# Nanobody variants against a polymerase beta nucleotidyltransferase domain

The target is a bacterial polymerase beta nucleotidyltransferase domain-containing protein.

Target sequence: MKYGLKSIHISKINKVFSEYSQIQKVVLYGSRAKGNFKNGSDIDLTMYGENLELGLLFKIENKLDDLLLAYTIDLSIFNNIDNKSLIEHINRVGICFYTKKRE

Starting nanobody, numbered sequentially along its chain: DVQLVESGGGLVQAGGSLRLSCAASGFTSNAYIEYWGRQAPGKGREWVSGILHNGSDIAYASSVKGRFTISRDNAKNTLYLQMNNLKPEDTALYYCARKEFGIPRKTYWGQGTQVTVSS

The two are predicted to dock like this:
């Protein structure tokens, strides 16, 4: 288990991200990144990449929901976040959850 | 404490127009996405259009692009959906939703407003 998540669930989530070449990396933040999560804590993820648009976010969220996992995944596009305290939190505690593979 | 209230639905002939409103109150976050979704009878929910809180990113589902326009009046804390050239397949319960960035992260929904498009 990593971040309170089973390896198979991490693999299923990352398979969804791998279908979209626009995604360069995904960062985990919040309680699961800090290690103080509770039962039912959300999986807080933010996507990095060029030309990530809001329509893509909705499409990816639908695919993640279709996995029917027992977790709530809270997904965002990092470049759309302008809340300074949230940006500082992500930069300070964020853990790489997914990185686009080249070659 | 927080509330989203939709209005502006109704019965309209095909080819007609409607403007939906979603008044938001009680929210304190300044980092969020607001969006319109719809649910037709016997079908699952589908997203229609979304907008980032600062207006810098807007998305439309392909089925409505070119006919619907999302906008926001920040002074009134109100989300709008201008629907033009309506078709019978646009018939649905339309609801607004707000996804807040932050801690805790939450999605809020309104009750919905019915749009019925007759041929």
């Amino acid at each position: 288990m990593k971040y309170g998540l089973k390896s198979i669930h991490i693999s299923k989530i990352n398979k969804v991200f791998s279908e979209y070449s626009q995604i360069q990396k995904v960062v985990l933040y919040g309680s699961r990144a800090k290690g103080n999560f509770k039962n039912g804590s959300d999986i807080d993820l933010t996507m990095y990449g060029e030309n990530l648009e809001l329509g893509l976010l909705f499409k990816i969220e639908n695919k993640l929901d279709d996995l029917l996992l027992a977790y709530t995944i809270d997904l965002s596009i990092f470049n759309n976040i302008d809340n300074k305290s949230l940006i500082e939190h992500i930069n300070r505690v964020g853990i790489c959850f997914y990185t686009k593979k080249r070659e | 404490d927080v509330q989203l209230v939709e209005s502006g639905g109704g019965l309209v002939q095909a080819g007609g127009s409607l403007r939906l409103s979603c008044a938001a109150s009680g929210f304190t976050s300044n980092a969020y996405i607001e969006y319109w979704g719809r649910q037709a009878p016997g079908k699952g929910r589908e997203w229609v259009s979304g907008i980032l809180h600062n207006g810098s990113d807007i998305a439309y589902a392909s089925s409505v692009k070119g006919r619907f326009t999302i906008s926001r009046d920040n002074a009134k804390n109100t989300l709008y959906l201008q629907m033009n050239n309506l078709k019978p397949e646009d018939t649905a319960l339309y609801y607004c939703a707000r996804k807040e960035f932050g801690i805790p992260r939450k999605t809020y929904w309104g009750q919905g407003t019915q749009v019925t498009v007759s041929s």

All structures and effects on binding here are computed, so they are presumably sensible estimates, but none is a measurement.

## Position 50 in CDR2

The starting design serves as the baseline, and the first candidate carries the replacement G50Y. The binder's Gly50 makes only glancing contact with target Leu54 and Phe58. With tyrosine there, the nanobody is predicted to bind far worse, and the baseline stands. No reliable bound arrangement emerges, so there are no new contacts to interpret. Glycine has no side chain, and a plausible inference is that the site lacks room for a ring.

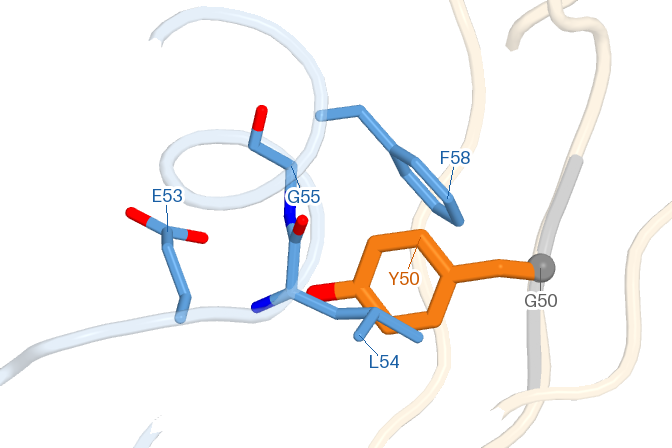
G50Y laid onto the earlier design's pose, with the old residue in gray, the new side chain in orange and target Glu53, Leu54, Gly55 and Phe58 in blue. Throughout, dashed lines are the polar contacts of just the one model drawn; the text counts only contacts that most of the models share.

## Position 105 in CDR3

R105T replaces a binder arginine that lies against target Asp74 and forms a salt bridge with it. This is predicted to strengthen binding, and the candidate becomes the baseline. Thr105 stays against Asp74 and hydrogen-bonds to target Tyr29, while binder Phe101 gains contact with target Ile81. An exposed salt bridge often contributes little, because water competes for both charges and a long side chain must give up mobility. A short polar residue may fit here at lower cost.

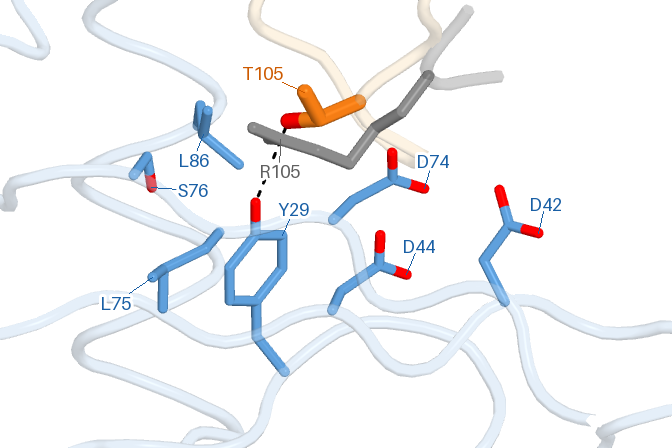
R105T with target Tyr29, Asp74 and their neighbors.

## CDR1 beside target Phe58 and Asn83

Y35F removes the hydroxyl from binder Tyr35, which rests against target Phe58. Predicted binding is about the same, so the baseline keeps tyrosine. Phe35 preserves the contact, suggesting that the ring does the work.

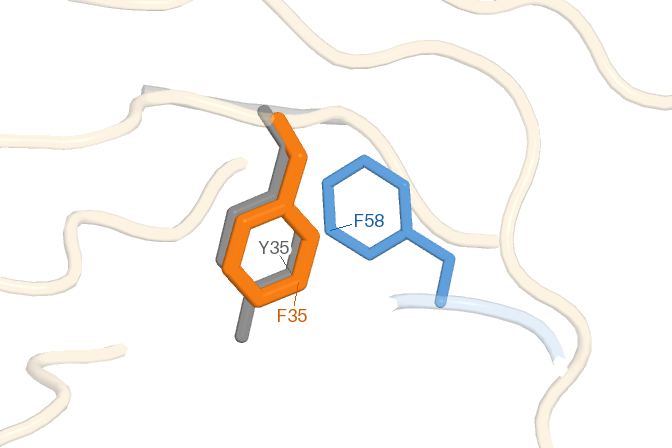
Y35F beside target Phe58.

A31S adds a hydroxyl to binder Ala31, a neighbor of target Asn83. The candidate is predicted to bind better, and A31S joins R105T in the baseline. Ser31 still touches Asn83 and now hydrogen-bonds to both the backbone and the side chain of target Asp82. These bonds probably explain the gain, since serine engages a polar loop while adding very little bulk.

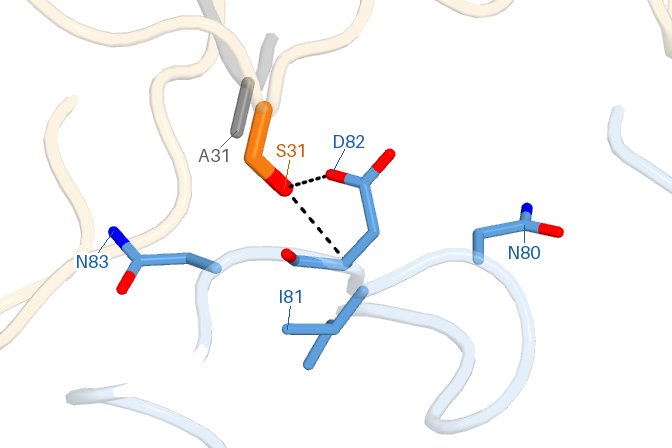
A31S beside target Asn80, Ile81, Asp82 and Asn83.

## CDR2 against the target helix

In the current baseline, binder Ala59 contacts Leu54 and Phe58 on a target helix. A59L enlarges this side chain and is predicted to weaken binding greatly, so alanine stays. Leu59 keeps the contact with Leu54 but loses Phe58, while binder Phe101 picks up target Asn80. Leucine suits a hydrophobic patch chemically, which makes its size or shape the likelier problem.

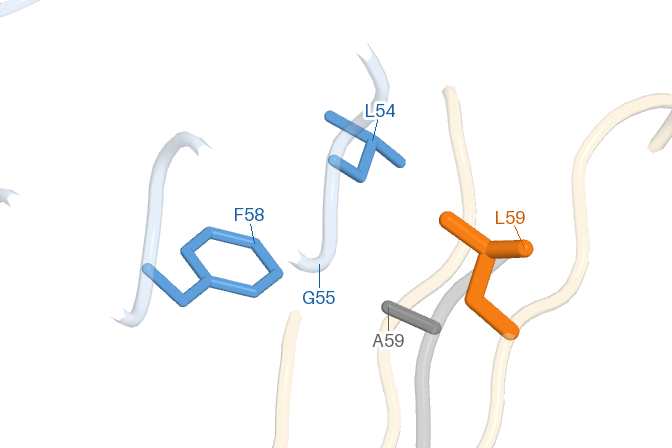
A59L with target Leu54, Gly55 and Phe58.

G50Y is now made in the baseline containing A31S+R105T, where binder Gly50 still only grazes target Leu54 and Phe58. This candidate is predicted to bind much worse and is set aside. Tyr50 lies against both residues. In the binder's framework, Arg45 gains a salt bridge to target Asp65 and Trp47 meets target Gly55. However, binder Ser31 loses its hydrogen bond to the target's Asp82 backbone and its contact with Asn83, and binder Leu52 leaves target Asn80. The ring seems to be accommodated by shifting the nanobody away from that loop.

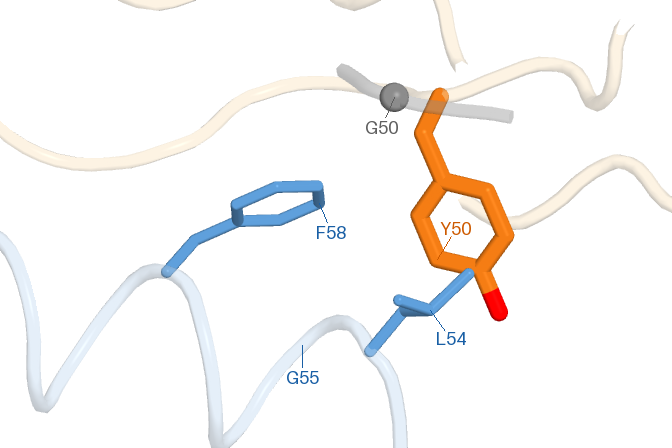
G50Y with target Leu54, Gly55 and Phe58.

## Binder positions 103, 59 and 102

I103L moves the branch point of binder Ile103, which sits against target Leu86 and His89. The prediction is essentially unchanged, and isoleucine is retained. Leu103 has the same partners, and binder Ser31 and His53 settle against target Asp82. Either aliphatic shape appears to serve on this helical surface.

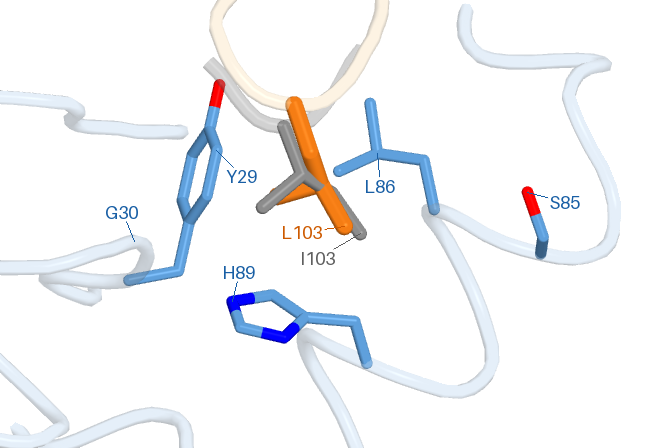
I103L with target Tyr29, Ser85, Leu86 and His89.

A59H puts a polar ring where the methyl group of binder Ala59 meets target Leu54 and Phe58. It is predicted to weaken binding and is not kept. His59 retains only Leu54, although binder Ile33 gains target Phe58 and binder Phe101 gains target Asn80. Histidine and leucine differ chemically but both outsize alanine, which points toward limited space.

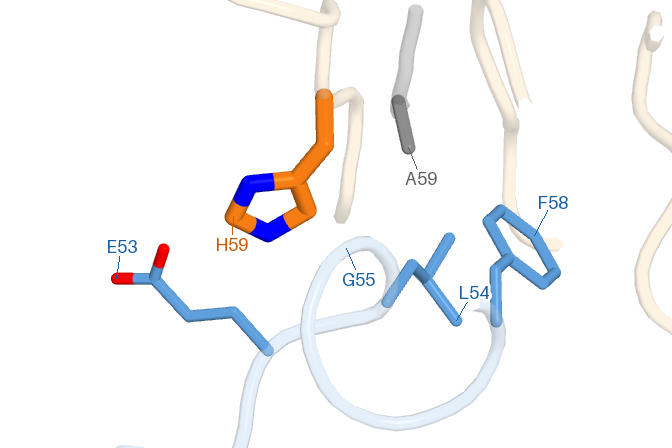
A59H with target Glu53, Leu54, Gly55 and Phe58.

Binder Gly102 lightly brushes target Tyr29 and Leu86, and G102M gives it a long, flexible side chain. The candidate is predicted to bind about as well as the baseline, which stays in place. Met102 only skims target Asn83 and Leu86. Elsewhere, binder Trp47 and Phe101 gain target Gly55 and Asn80 respectively, and binder Ala59 loses target Phe58. Methionine apparently finds little surface to bury.

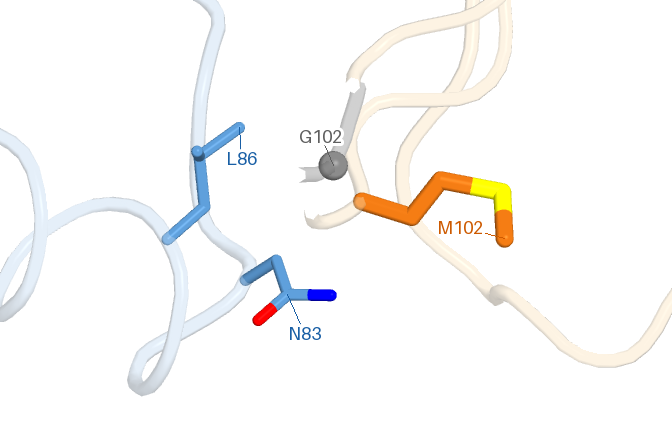
G102M near target Asn83 and Leu86.

## Around the target's Asn80 to Asn83 segment

F101L exchanges the ring of binder Phe101, which contacts target Ser76 and Ile81, for a smaller aliphatic group. The replacement is predicted to strengthen binding, and the baseline becomes A31S+F101L+R105T. Leu101 keeps Ile81 and trades Ser76 for target Asn80. Binder Ser31 and His53 now rest against target Asp82, and binder Ile103 reaches target Ser85, although Ser31 loses its hydrogen bond to the Asp82 side chain. Removing the rigid ring may let the binder's loops sit more closely along this segment.

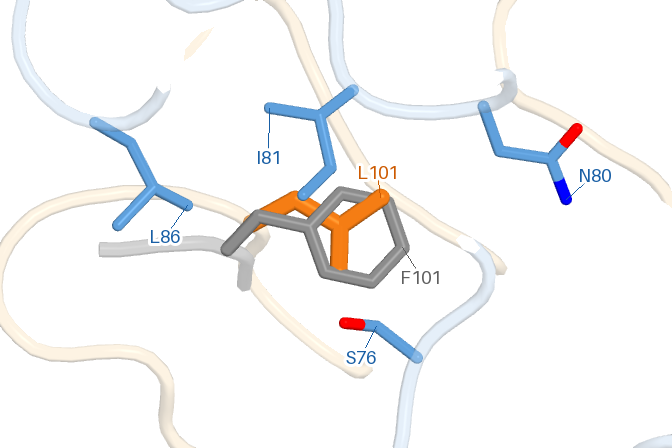
F101L with target Ser76, Asn80, Ile81 and Leu86.

L52E introduces a negative charge at binder Leu52, which leans on target Asn80. This candidate is predicted to bind worse, so leucine remains. Glu52 touches target Leu54 and Asn80 and hydrogen-bonds to the latter, and the backbone of binder Leu101 bonds to target Asn83. Binder Ser31 switches its hydrogen bond from the backbone of target Asp82 to the side chain, and both it and binder His53 lose their close fit against that residue. The new bonds may not repay the cost of stripping water from a carboxylate near a hydrophobic residue.

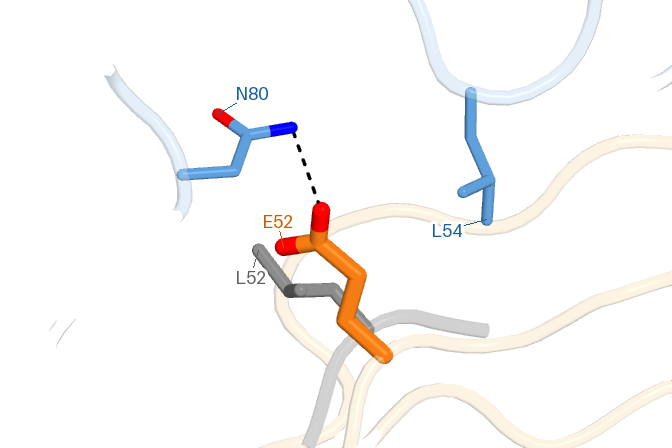
L52E with target Leu54 and Asn80.

G102W places an indole ring at binder Gly102, which in this baseline lies just within reach of target Asn83 and Leu86. Binding is predicted to weaken, and glycine is kept. Trp102 makes no firmer contact with either. Binder Ser31 gains a hydrogen bond to the side chain of target Asp82, but loses the backbone bond and its fit against Asp82 and Asn83. A rigid ring probably disturbs this loop contact in a way that flexible methionine can avoid, though the two are tested in different baselines.

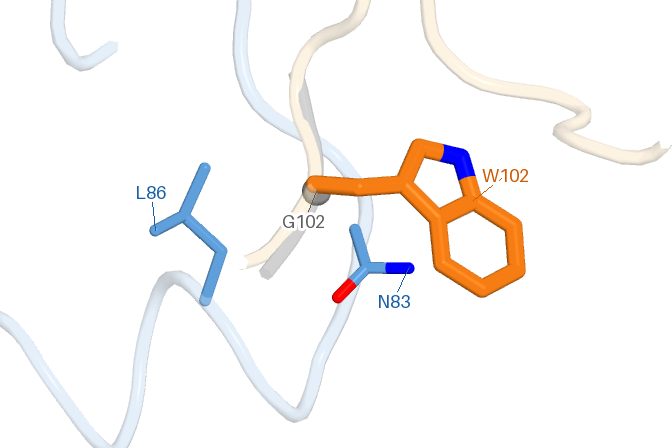
G102W near target Asn83 and Leu86.

L101M removes the branching of binder Leu101, which touches target Asn80 and Ile81. Little changes in predicted binding, and the baseline holds. Met101 gives up those contacts, while its backbone hydrogen-bonds to target Asn83. The loss and the gain may roughly cancel.

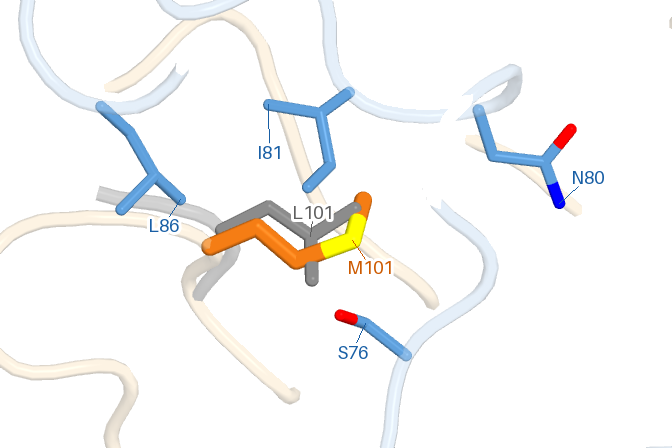
L101M with target Ser76, Asn80, Ile81 and Leu86.

Binder His53 lies against target Asp82 and hydrogen-bonds to it. H53Y substitutes a longer aromatic donor, and the resulting candidate is predicted to bind worse, so it is dropped. Tyr53 keeps both interactions, but binder Ser31 loses contact with target Asn83. The larger ring may nudge CDR1, although the contacts explain this result only weakly.

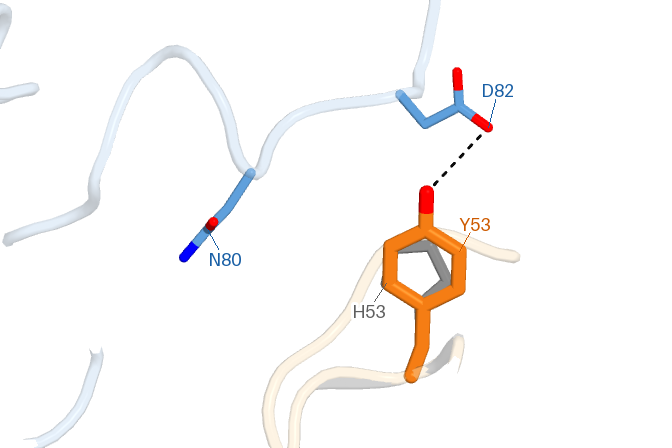
H53Y beside target Asn80 and Asp82.

## CDR3 beside target Tyr29 and Asp74

T105I keeps the branched shape of binder Thr105 but makes it nonpolar. The threonine hydrogen-bonds to target Tyr29 and touches target Asp74. Isoleucine is predicted to weaken binding and is not adopted. Ile105 loses both partners and contacts target Leu86 instead. Taken with the arginine comparison, this suggests that the site prefers a side chain that is both short and polar.

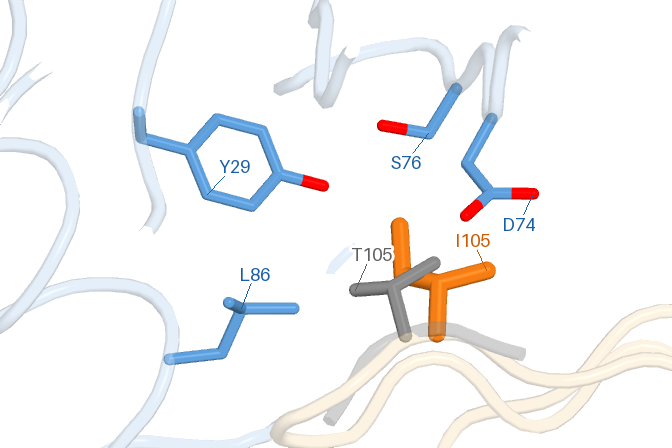
T105I with target Tyr29, Asp74, Ser76 and Leu86.

## The target's Leu54 and Phe58 patch

A59Y offers an aromatic ring to target Leu54 and Phe58, the partners of binder Ala59. The nanobody is predicted to bind worse with it, and alanine stays. Tyr59 keeps both contacts and adds target Gly55, so lost contacts cannot explain the result. Leucine, histidine and tyrosine all fall below alanine, consistent with crowding. Leucine fares worst without being largest, so shape probably matters too.

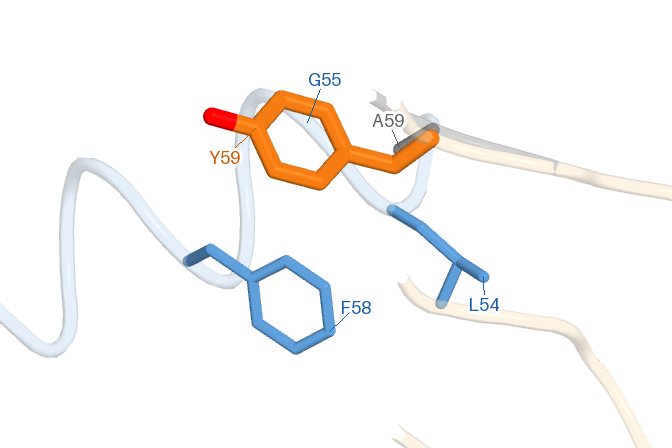
A59Y with target Leu54, Gly55 and Phe58.

I33W enlarges binder Ile33, which contacts target Leu54. This replacement is predicted to weaken binding sharply, leaving the baseline unchanged. Trp33 spreads across target Leu54, Leu57, Phe58 and Ser76. Hydrogen bonds appear between binder Ser31 and target Asp82, and between the backbone of binder Leu101 and target Asn83, yet binder Ser31 and His53 no longer nestle against Asp82. The indole may wedge the surfaces apart. Touching more residues need not mean fitting better.

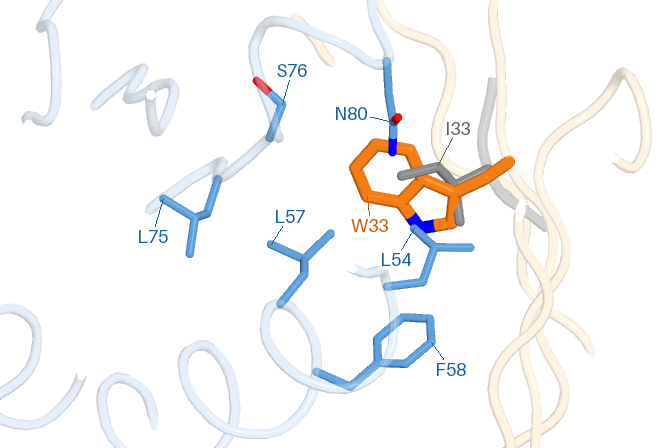
I33W with target Leu54, Leu57, Phe58 and Ser76.

Y35F is made again, now in the A31S+F101L+R105T baseline, where binder Tyr35 still meets target Phe58. The candidate is predicted to bind about equally well and is not carried forward. Phe35 maintains the contact, so the hydroxyl looks dispensable in both settings.

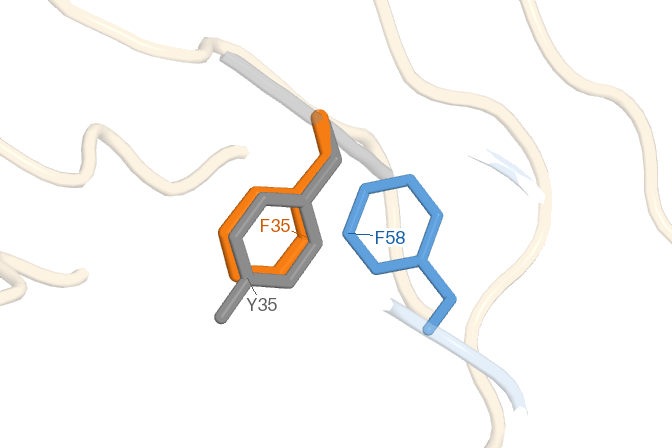
Y35F next to target Phe58.

## The interface as a whole

The best design in the series is A31S+F101L+R105T. It is predicted to bind far better than the starting nanobody, with moderate confidence in the modelled interface.

Its sequence: DVQLVESGGGLVQAGGSLRLSCAASGFTSNSYIEYWGRQAPGKGREWVSGILHNGSDIAYASSVKGRFTISRDNAKNTLYLQMNNLKPEDTALYYCARKELGIPTKTYWGQGTQVTVSS

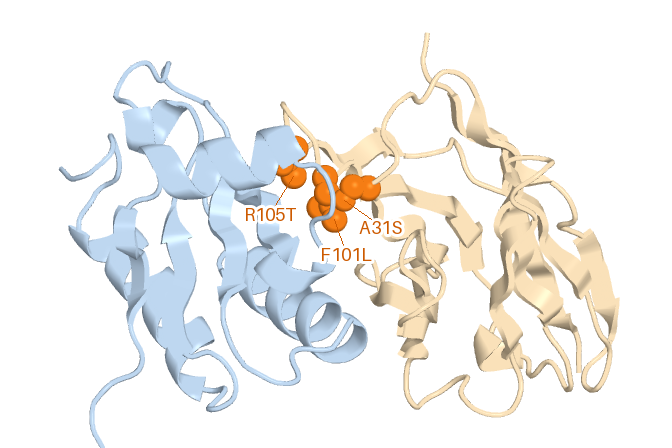
The whole complex, with the target in pale blue, the binder in pale orange and the side chains of A31S+F101L+R105T as orange spheres.

Against the target's Leu54 and Phe58, the predictions favor a hydrophobic surface without added bulk. The binder supplies Ile33, an aromatic ring at position 35, framework Trp47 and the small residues Gly50 and Ala59. Binder Asp57 adds a hydrogen bond to the backbone of target Leu54, and binder Lys99 forms a salt bridge with target Glu61 and a hydrogen bond to the backbone of target Leu75. Trp47, Asp57 and Lys99 are never varied, so their roles rest on modelled contacts alone.

Along the target's Asn80 to Leu86 stretch, the predictions favor compact hydrogen-bonding residues, binder Ser31 and His53, facing Asp82. Nonpolar binder side chains surround them: leucine at 52, leucine or methionine at 101, and isoleucine or leucine at 103. Beside target Tyr29 and Asp74, the short, polar Thr105 is preferred.

The predictions argue against enlarging binder positions 33, 50 and 59, and against tryptophan at 102, tyrosine at 53, glutamate at 52 and isoleucine at 105. Overall, they favor modest side chains that let the binder sit against the target's hydrophobic helix and its Asp82 loop at the same time.